# Nanobody mutations at the surface of a retroviral aspartyl protease

The target was a retroviral aspartyl protease from a Leptospiraceae bacterium.

Target sequence: MGKVIEKVKLINYDDVSACKRGYVSKEEIRFLETDAIIDTGSVMSSLPRKIVEQLGLLIEPENQVRLVYADGRKESVPKANGLTIIMFGRNWTGECICQENSDHVIIGQIPLEQMDLVVDCNKQAVYPNPENPDQVTLLAL

Starting nanobody, numbered sequentially along the chain: DVQLVESGGGLVQPGGSLRLSCAASESSLSGETMAWYRQGPGEQRELVAVINGGGQARYADSVKGRFTISRDNAKNMVYLLMSNLRPEDTAVYYCNRRRKPPWGQGTQVTVSS

All structures and binding effects reported here were computed, not observed experimentally.

## CDR3 and CDR1 around target Glu28 and Arg30

Round 1 tested Arg99→Phe in the binder's CDR3, where the arginine lay against target Glu28 and formed a salt bridge with it. The mutation was predicted to leave the target much more weakly held, and the starting design remained the template, the best design so far. The variant could not be placed reliably on the target, probably because a phenyl ring offered no charge to pair with the carboxylate.

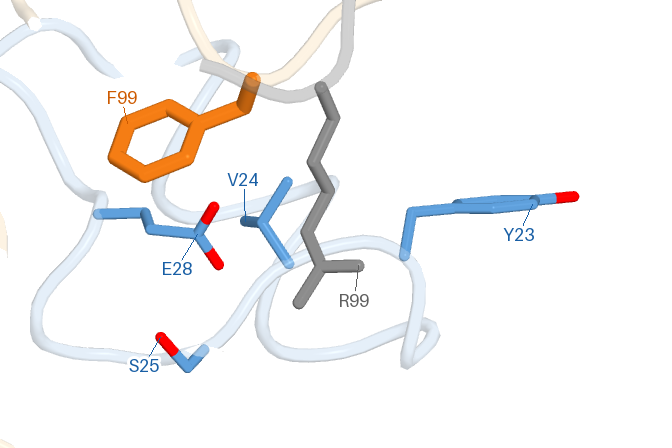
Arg99→Phe overlaid on the earlier pose near target Tyr23, Val24, Ser25 and Glu28, with the old side chain gray, the new one orange and target residues blue. Throughout, dashed lines are the polar contacts of just the one model drawn; the discussion ignores those that don't recur across predictions.

Round 2 introduced the neighboring mutation Arg98→Gly. This arginine formed a salt bridge with target Asp15, hydrogen-bonded to the Glu28 backbone and rested against Arg30 despite their like charges. In the glycine variant, the modelled interaction was greatly weakened. No dependable binding pose emerged, suggesting that the polar contacts of Arg98 outweighed any repulsion from Arg30.

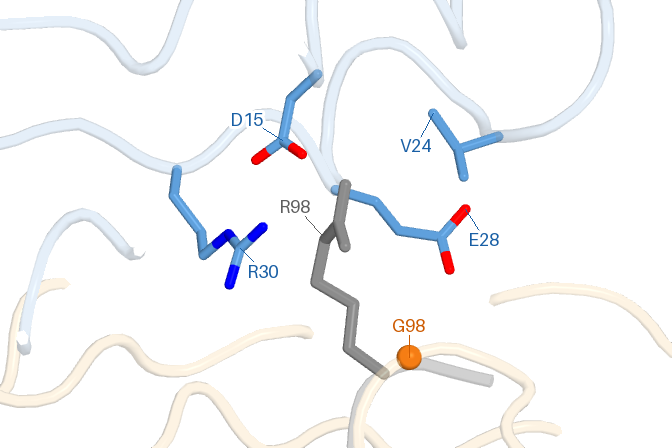
Arg98→Gly with target Asp15, Val24, Glu28 and Arg30.

Round 3 made Thr33→Glu in CDR1, replacing a threonine that leaned on target Arg30. The mutant looked like a large step backward in the predictions, and its position on the target was uncertain. Although glutamate could in principle pair with Arg30, burying a carboxylate near target Glu28 may have cost more than such a pair could return.

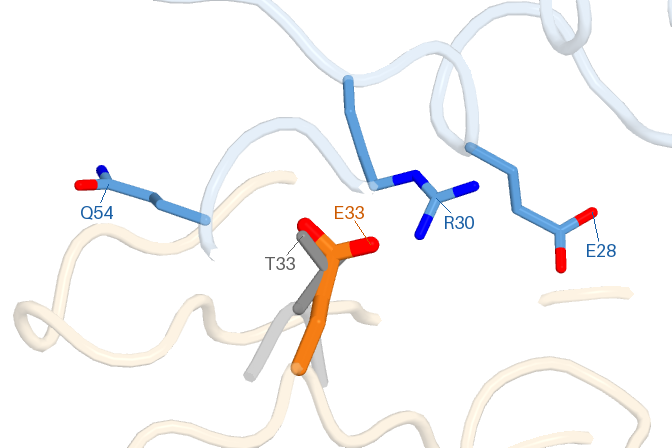
Thr33→Glu with target Glu28, Arg30 and Gln54.

Round 4 tested Arg98→Lys, a charge-conserving change to the residue linking target Asp15, Glu28 and Arg30. The variant was predicted to be a far poorer binder than the template and gave no trustworthy pose. Positive charge alone was apparently insufficient. Arginine's flat guanidinium group can donate hydrogen bonds to separated partners and stack against another arginine, which lysine's shorter side chain and compact amine imitate poorly.

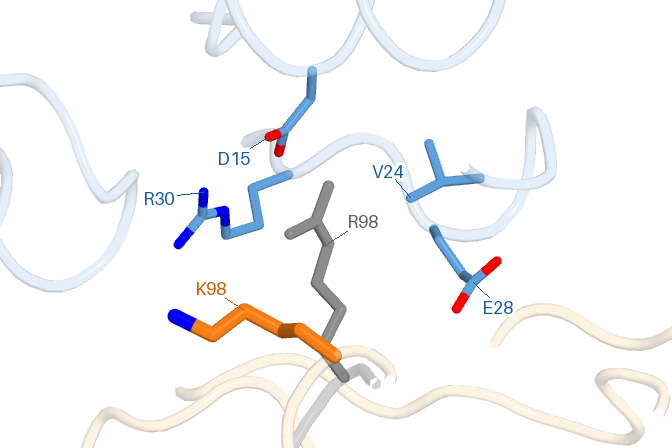
Arg98→Lys overlaid on the earlier pose beside target Asp15, Val24, Glu28 and Arg30.

## CDR1 beside the target helix bearing Gln54

Round 5 introduced Gly31→Ile in CDR1, where the glycine only grazed target Gln54. The variant was predicted to be affinity-enhancing and became the template. Ile31 packed against Lys50 and Gln54 on the target helix, while binder Gln56 gained contact with target Glu33. The branched side chain probably filled empty space against the hydrocarbon portions of the helix's polar residues.

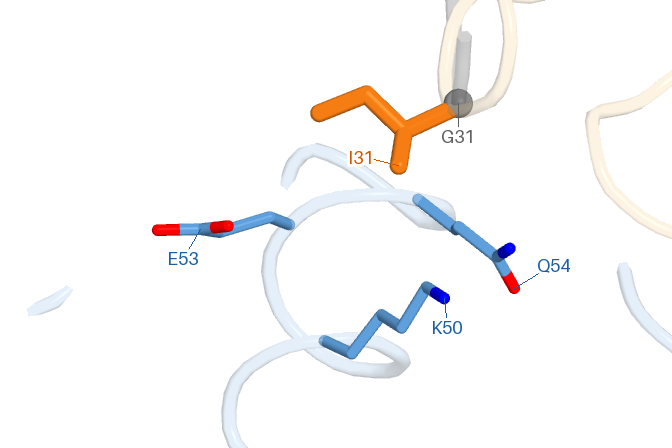
Gly31→Ile with target Lys50, Glu53 and Gln54.

Round 6 tested Thr33→Asn. In the updated template, the threonine made only marginal contact with target Arg30 and Gln54. The mutation left the modelled binder about as sticky toward the target as before and was not kept. Asn33 settled against Arg30 without evident benefit. A small neutral amide thus seemed acceptable where the charged glutamate had not been.

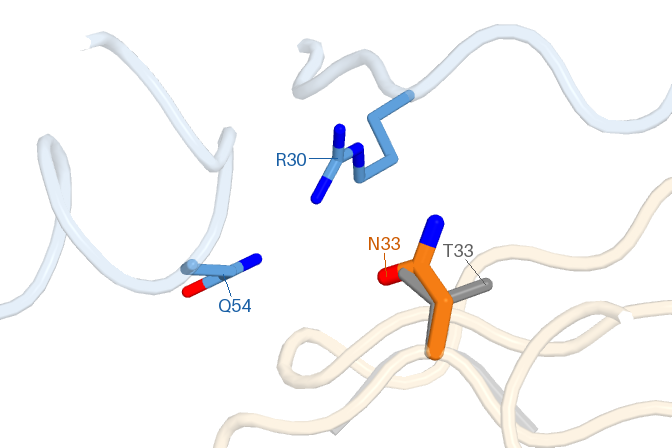
Thr33→Asn with target Arg30 and Gln54.

## CDR3 and the CDR2 turn

Round 7 made Arg99→Gly, removing the side chain that packed and paired with target Glu28. With this mutation, the target was expected to be held far more weakly. The variant had no well-defined pose. Because glycine and phenylalanine had fared alike, loss of the salt bridge was a more plausible common cause than crowding.

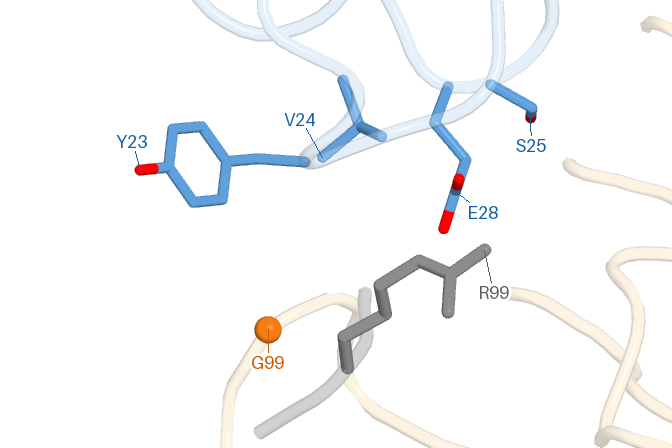
Arg99→Gly overlaid on the earlier pose near target Tyr23, Val24, Ser25 and Glu28.

Round 8 tested Gly53→Glu in CDR2, at a glycine that just brushed target Gln54. The computed interaction was weakened, and the template was unchanged. The new glutamate packed against Gln54 and hydrogen-bonded to it, but binder Gln56 lost its packing on target Phe31 and Glu33 and its hydrogen bond to the Glu33 backbone. Accommodating the side chain may have shifted the loop, so that a local gain was outweighed by losses nearby.

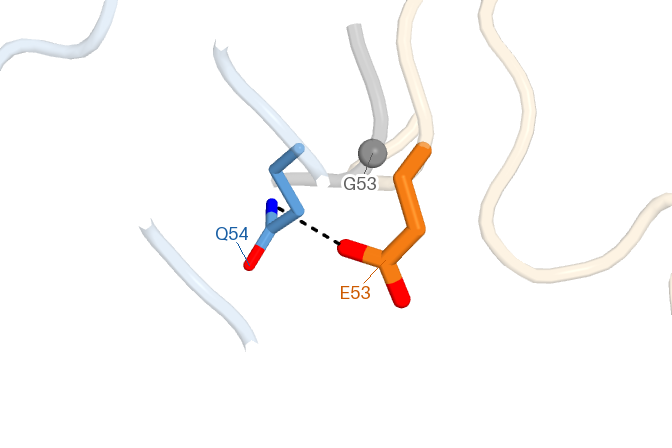
Gly53→Glu with target Gln54.

Round 9 introduced Pro101→Asp at a CDR3 position with no persistent target contact. In the predictions, the mutant looked like neither a gain nor a loss, and the proline was retained. The aspartate also stayed clear of the target, which probably explained why a substantial chemical change mattered so little.

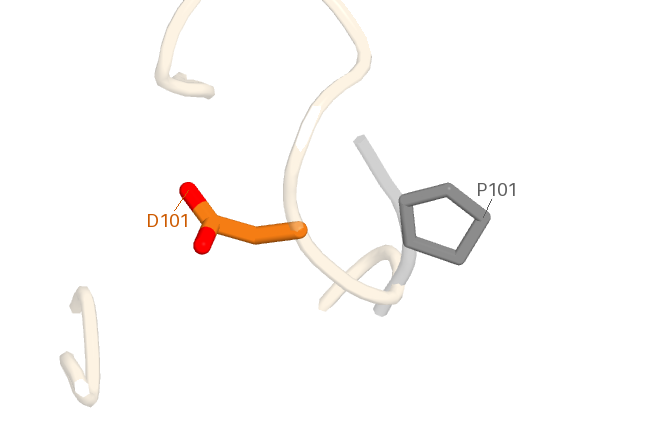
Pro101→Asp, with no target residue near enough to be drawn.

Round 10 tested Arg99→Tyr, again altering the salt-bridge partner of target Glu28. This was predicted to give a much poorer binder than the template, and no reliable complex was obtained. Tyrosine can donate a hydrogen bond to a carboxylate, but its neutral hydroxyl apparently could not stand in for a charged group.

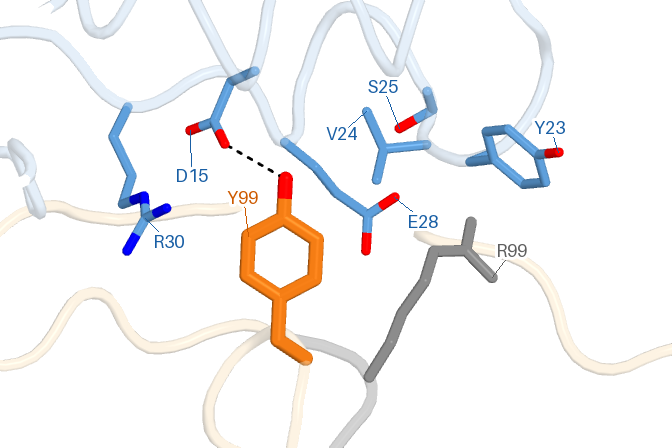
Arg99→Tyr with target Asp15, Tyr23, Val24, Ser25, Glu28 and Arg30.

## CDR2 along the target's Phe31–Leu32 strand

Round 11 made Arg58→Leu in CDR2. The arginine packed against target Glu27 and Phe31, with its positive charge close to that of Lys9. The variant was computed to be affinity-enhancing and was adopted as the template. Leu58 preserved the packing without the like-charge pairing, and binder Asp61 no longer sat close to the similarly charged target Glu27. Relief of repulsion, together with a nonpolar partner for the Phe31 ring, probably accounted for the gain.

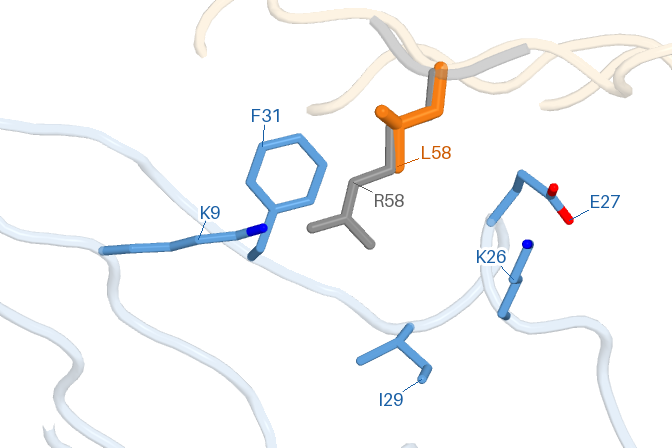
Arg58→Leu with target Lys9, Lys26, Glu27, Ile29 and Phe31.

Round 12 introduced Gly54→Phe in CDR2, where the glycine scarcely reached target Leu32 and Gln54. The mutation rendered the modelled binder stickier toward the target and was carried forward. The new ring packed against target Leu32, Ile51 and Gln54, spanning the strand and the helix. It likely covered a hydrophobic patch that glycine had left unused.

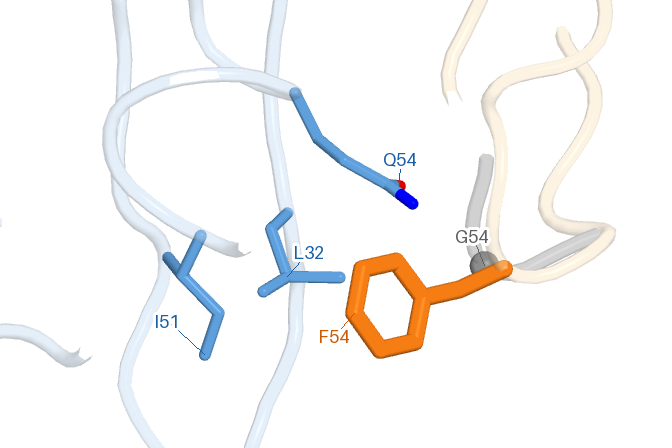
Gly54→Phe with target Leu32, Ile51 and Gln54.

## CDR3 and CDR2 at the target's acidic residues

Round 13 tested Arg98→Ser in the new template, where the arginine still engaged target Asp15, the Glu28 backbone and Arg30. The target was predicted to be held much more weakly as a result. Ser98 made no lasting contact with it, presumably being too short to reach the arginine's partners. The gains accumulated elsewhere had not made this residue dispensable.

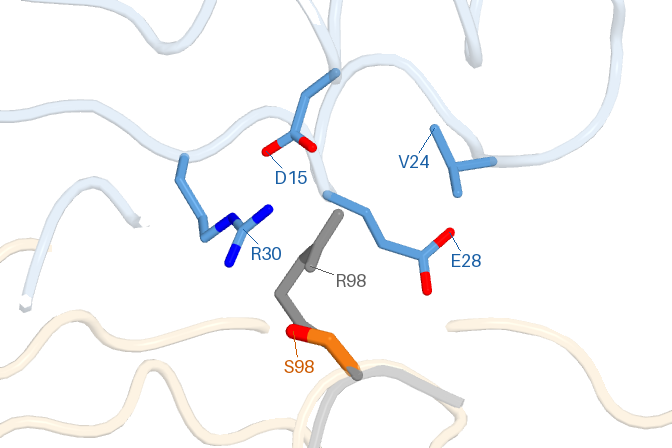
Arg98→Ser with target Asp15, Val24, Glu28 and Arg30.

Round 14 made Val50→Tyr in CDR2, replacing a valine that sat against target Glu27. In this variant the predicted interaction was severely weakened, and no credible pose was found. The large ring may not have fitted the space occupied by valine, although a single substitution without a pose could not establish this.

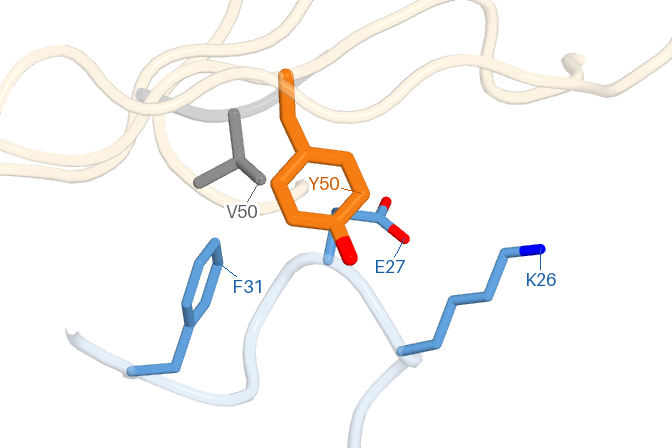
Val50→Tyr with target Lys26, Glu27 and Phe31.

## CDR1 and CDR2 over target Arg30 and Phe31

Round 15 tested Thr33→Leu, at the threonine that lightly touched target Arg30 and Gln54. The mutant looked like an improvement in the predictions and became the template. Leu33 packed against Arg30 and Phe31, and binder Asn52 also gained packing on Phe31. Taken with the glutamate and asparagine results, this suggested that the site rewarded nonpolar bulk, tolerated a small neutral polar group and disfavored negative charge.

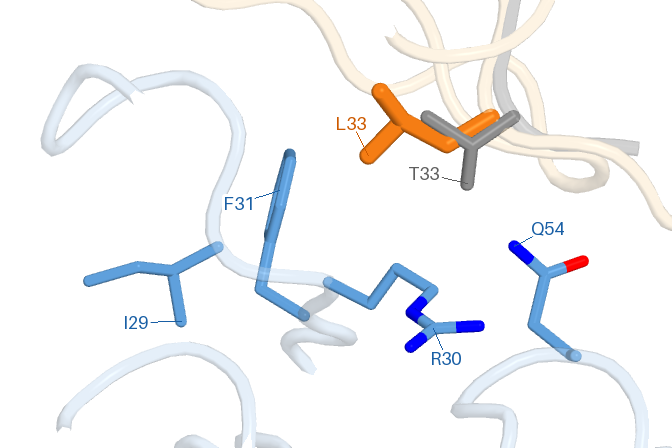
Thr33→Leu with target Ile29, Arg30, Phe31 and Gln54.

Round 16 introduced Leu33→Met, exchanging the new partner of target Arg30 and Phe31 for an unbranched side chain. The variant was predicted to be roughly on par with the template, so leucine stayed. Met33 kept both contacts and also reached target Glu28. However, binder Asn52 lost its packing on Phe31, and the binder's Gly53 backbone lost a hydrogen bond to target Gln54. These changes plausibly offset each other.

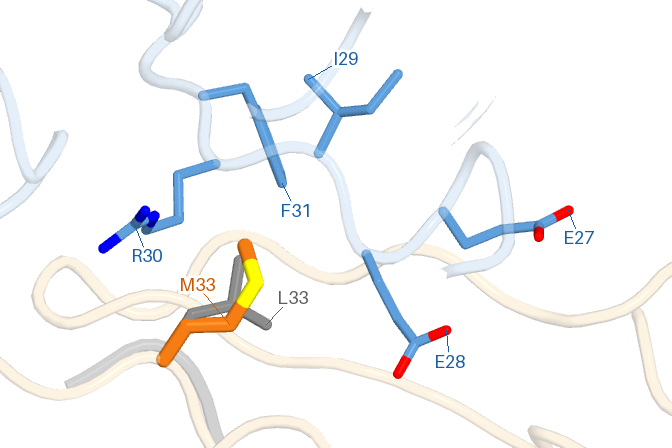
Leu33→Met with target Glu27, Glu28, Ile29, Arg30 and Phe31.

Round 17 tested Asn52→Gly in CDR2. The asparagine packed against target Phe31 and hydrogen-bonded to its backbone. The variant was predicted to be strongly affinity-lowering and was not kept. Its placement on the target was unresolved. The lost hydrogen bond may have fixed CDR2 against the target strand, and another glycine may also have made the loop too flexible.

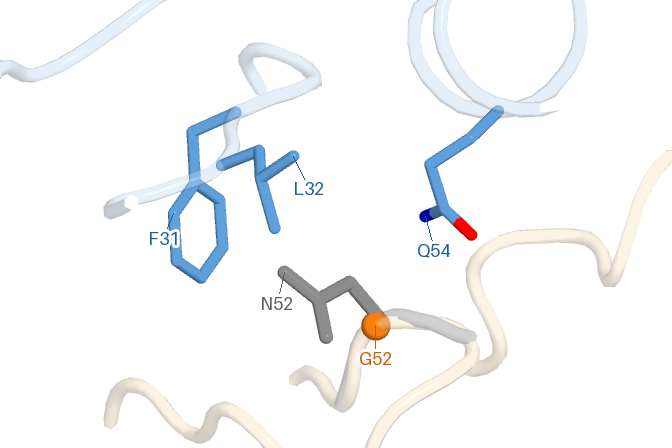
Asn52→Gly overlaid on the earlier pose beside target Phe31, Leu32 and Gln54.

## The assembled interface

The best design overall was the template from round 15, which combined Gly31→Ile, Thr33→Leu, Gly54→Phe and Arg58→Leu. It was predicted to bind far better than the starting nanobody, and its interface was modelled with confidence.

Final sequence: DVQLVESGGGLVQPGGSLRLSCAASESSLSIELMAWYRQGPGEQRELVAVINGFGQALYADSVKGRFTISRDNAKNMVYLLMSNLRPEDTAVYYCNRRRKPPWGQGTQVTVSS

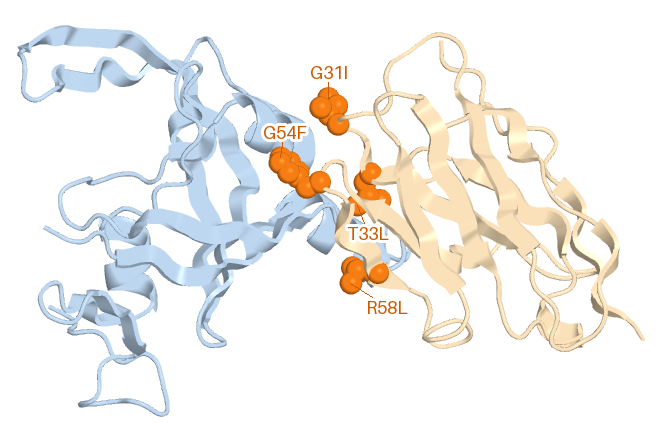
The whole final complex, with the target pale blue, the binder pale orange and side chains differing from the start shown as orange spheres.

## What the predictions favored at this site

The predictions favored a precise polar core. Binder Arg98 linked target Asp15 to the Glu28 backbone, and even lysine did not replace it. Arg99 paired with the Glu28 side chain, a role that glycine and the aromatic residues tested could not fill. Asn52 bonded to the Phe31 backbone, and compact Val50 fitted against Glu27. Framework Tyr37 and Leu47 also contacted the Glu27–Glu28 pair, and Gln56 contacted Phe31 and Glu33, but these positions were not varied.

Around that core, the predictions favored hydrophobic side chains: leucine or methionine at binder position 33 over target Arg30 and Phe31, phenylalanine at 54 over Leu32 and Ile51, and leucine at 58 beside Phe31. Isoleucine at 31 was also favored, although the contacts it first made with the target helix were not among those of the final model.

They disfavored replacing either CDR3 arginine, removing the Asn52 side chain, placing a bulky ring at 50, introducing glutamate at 33 or 53, and keeping a positive charge at 58 near target Lys9. Overall, the modelled target preferred a binder that kept its salt bridges and backbone hydrogen bonds while adding nonpolar packing where contact had been loose or charges mismatched.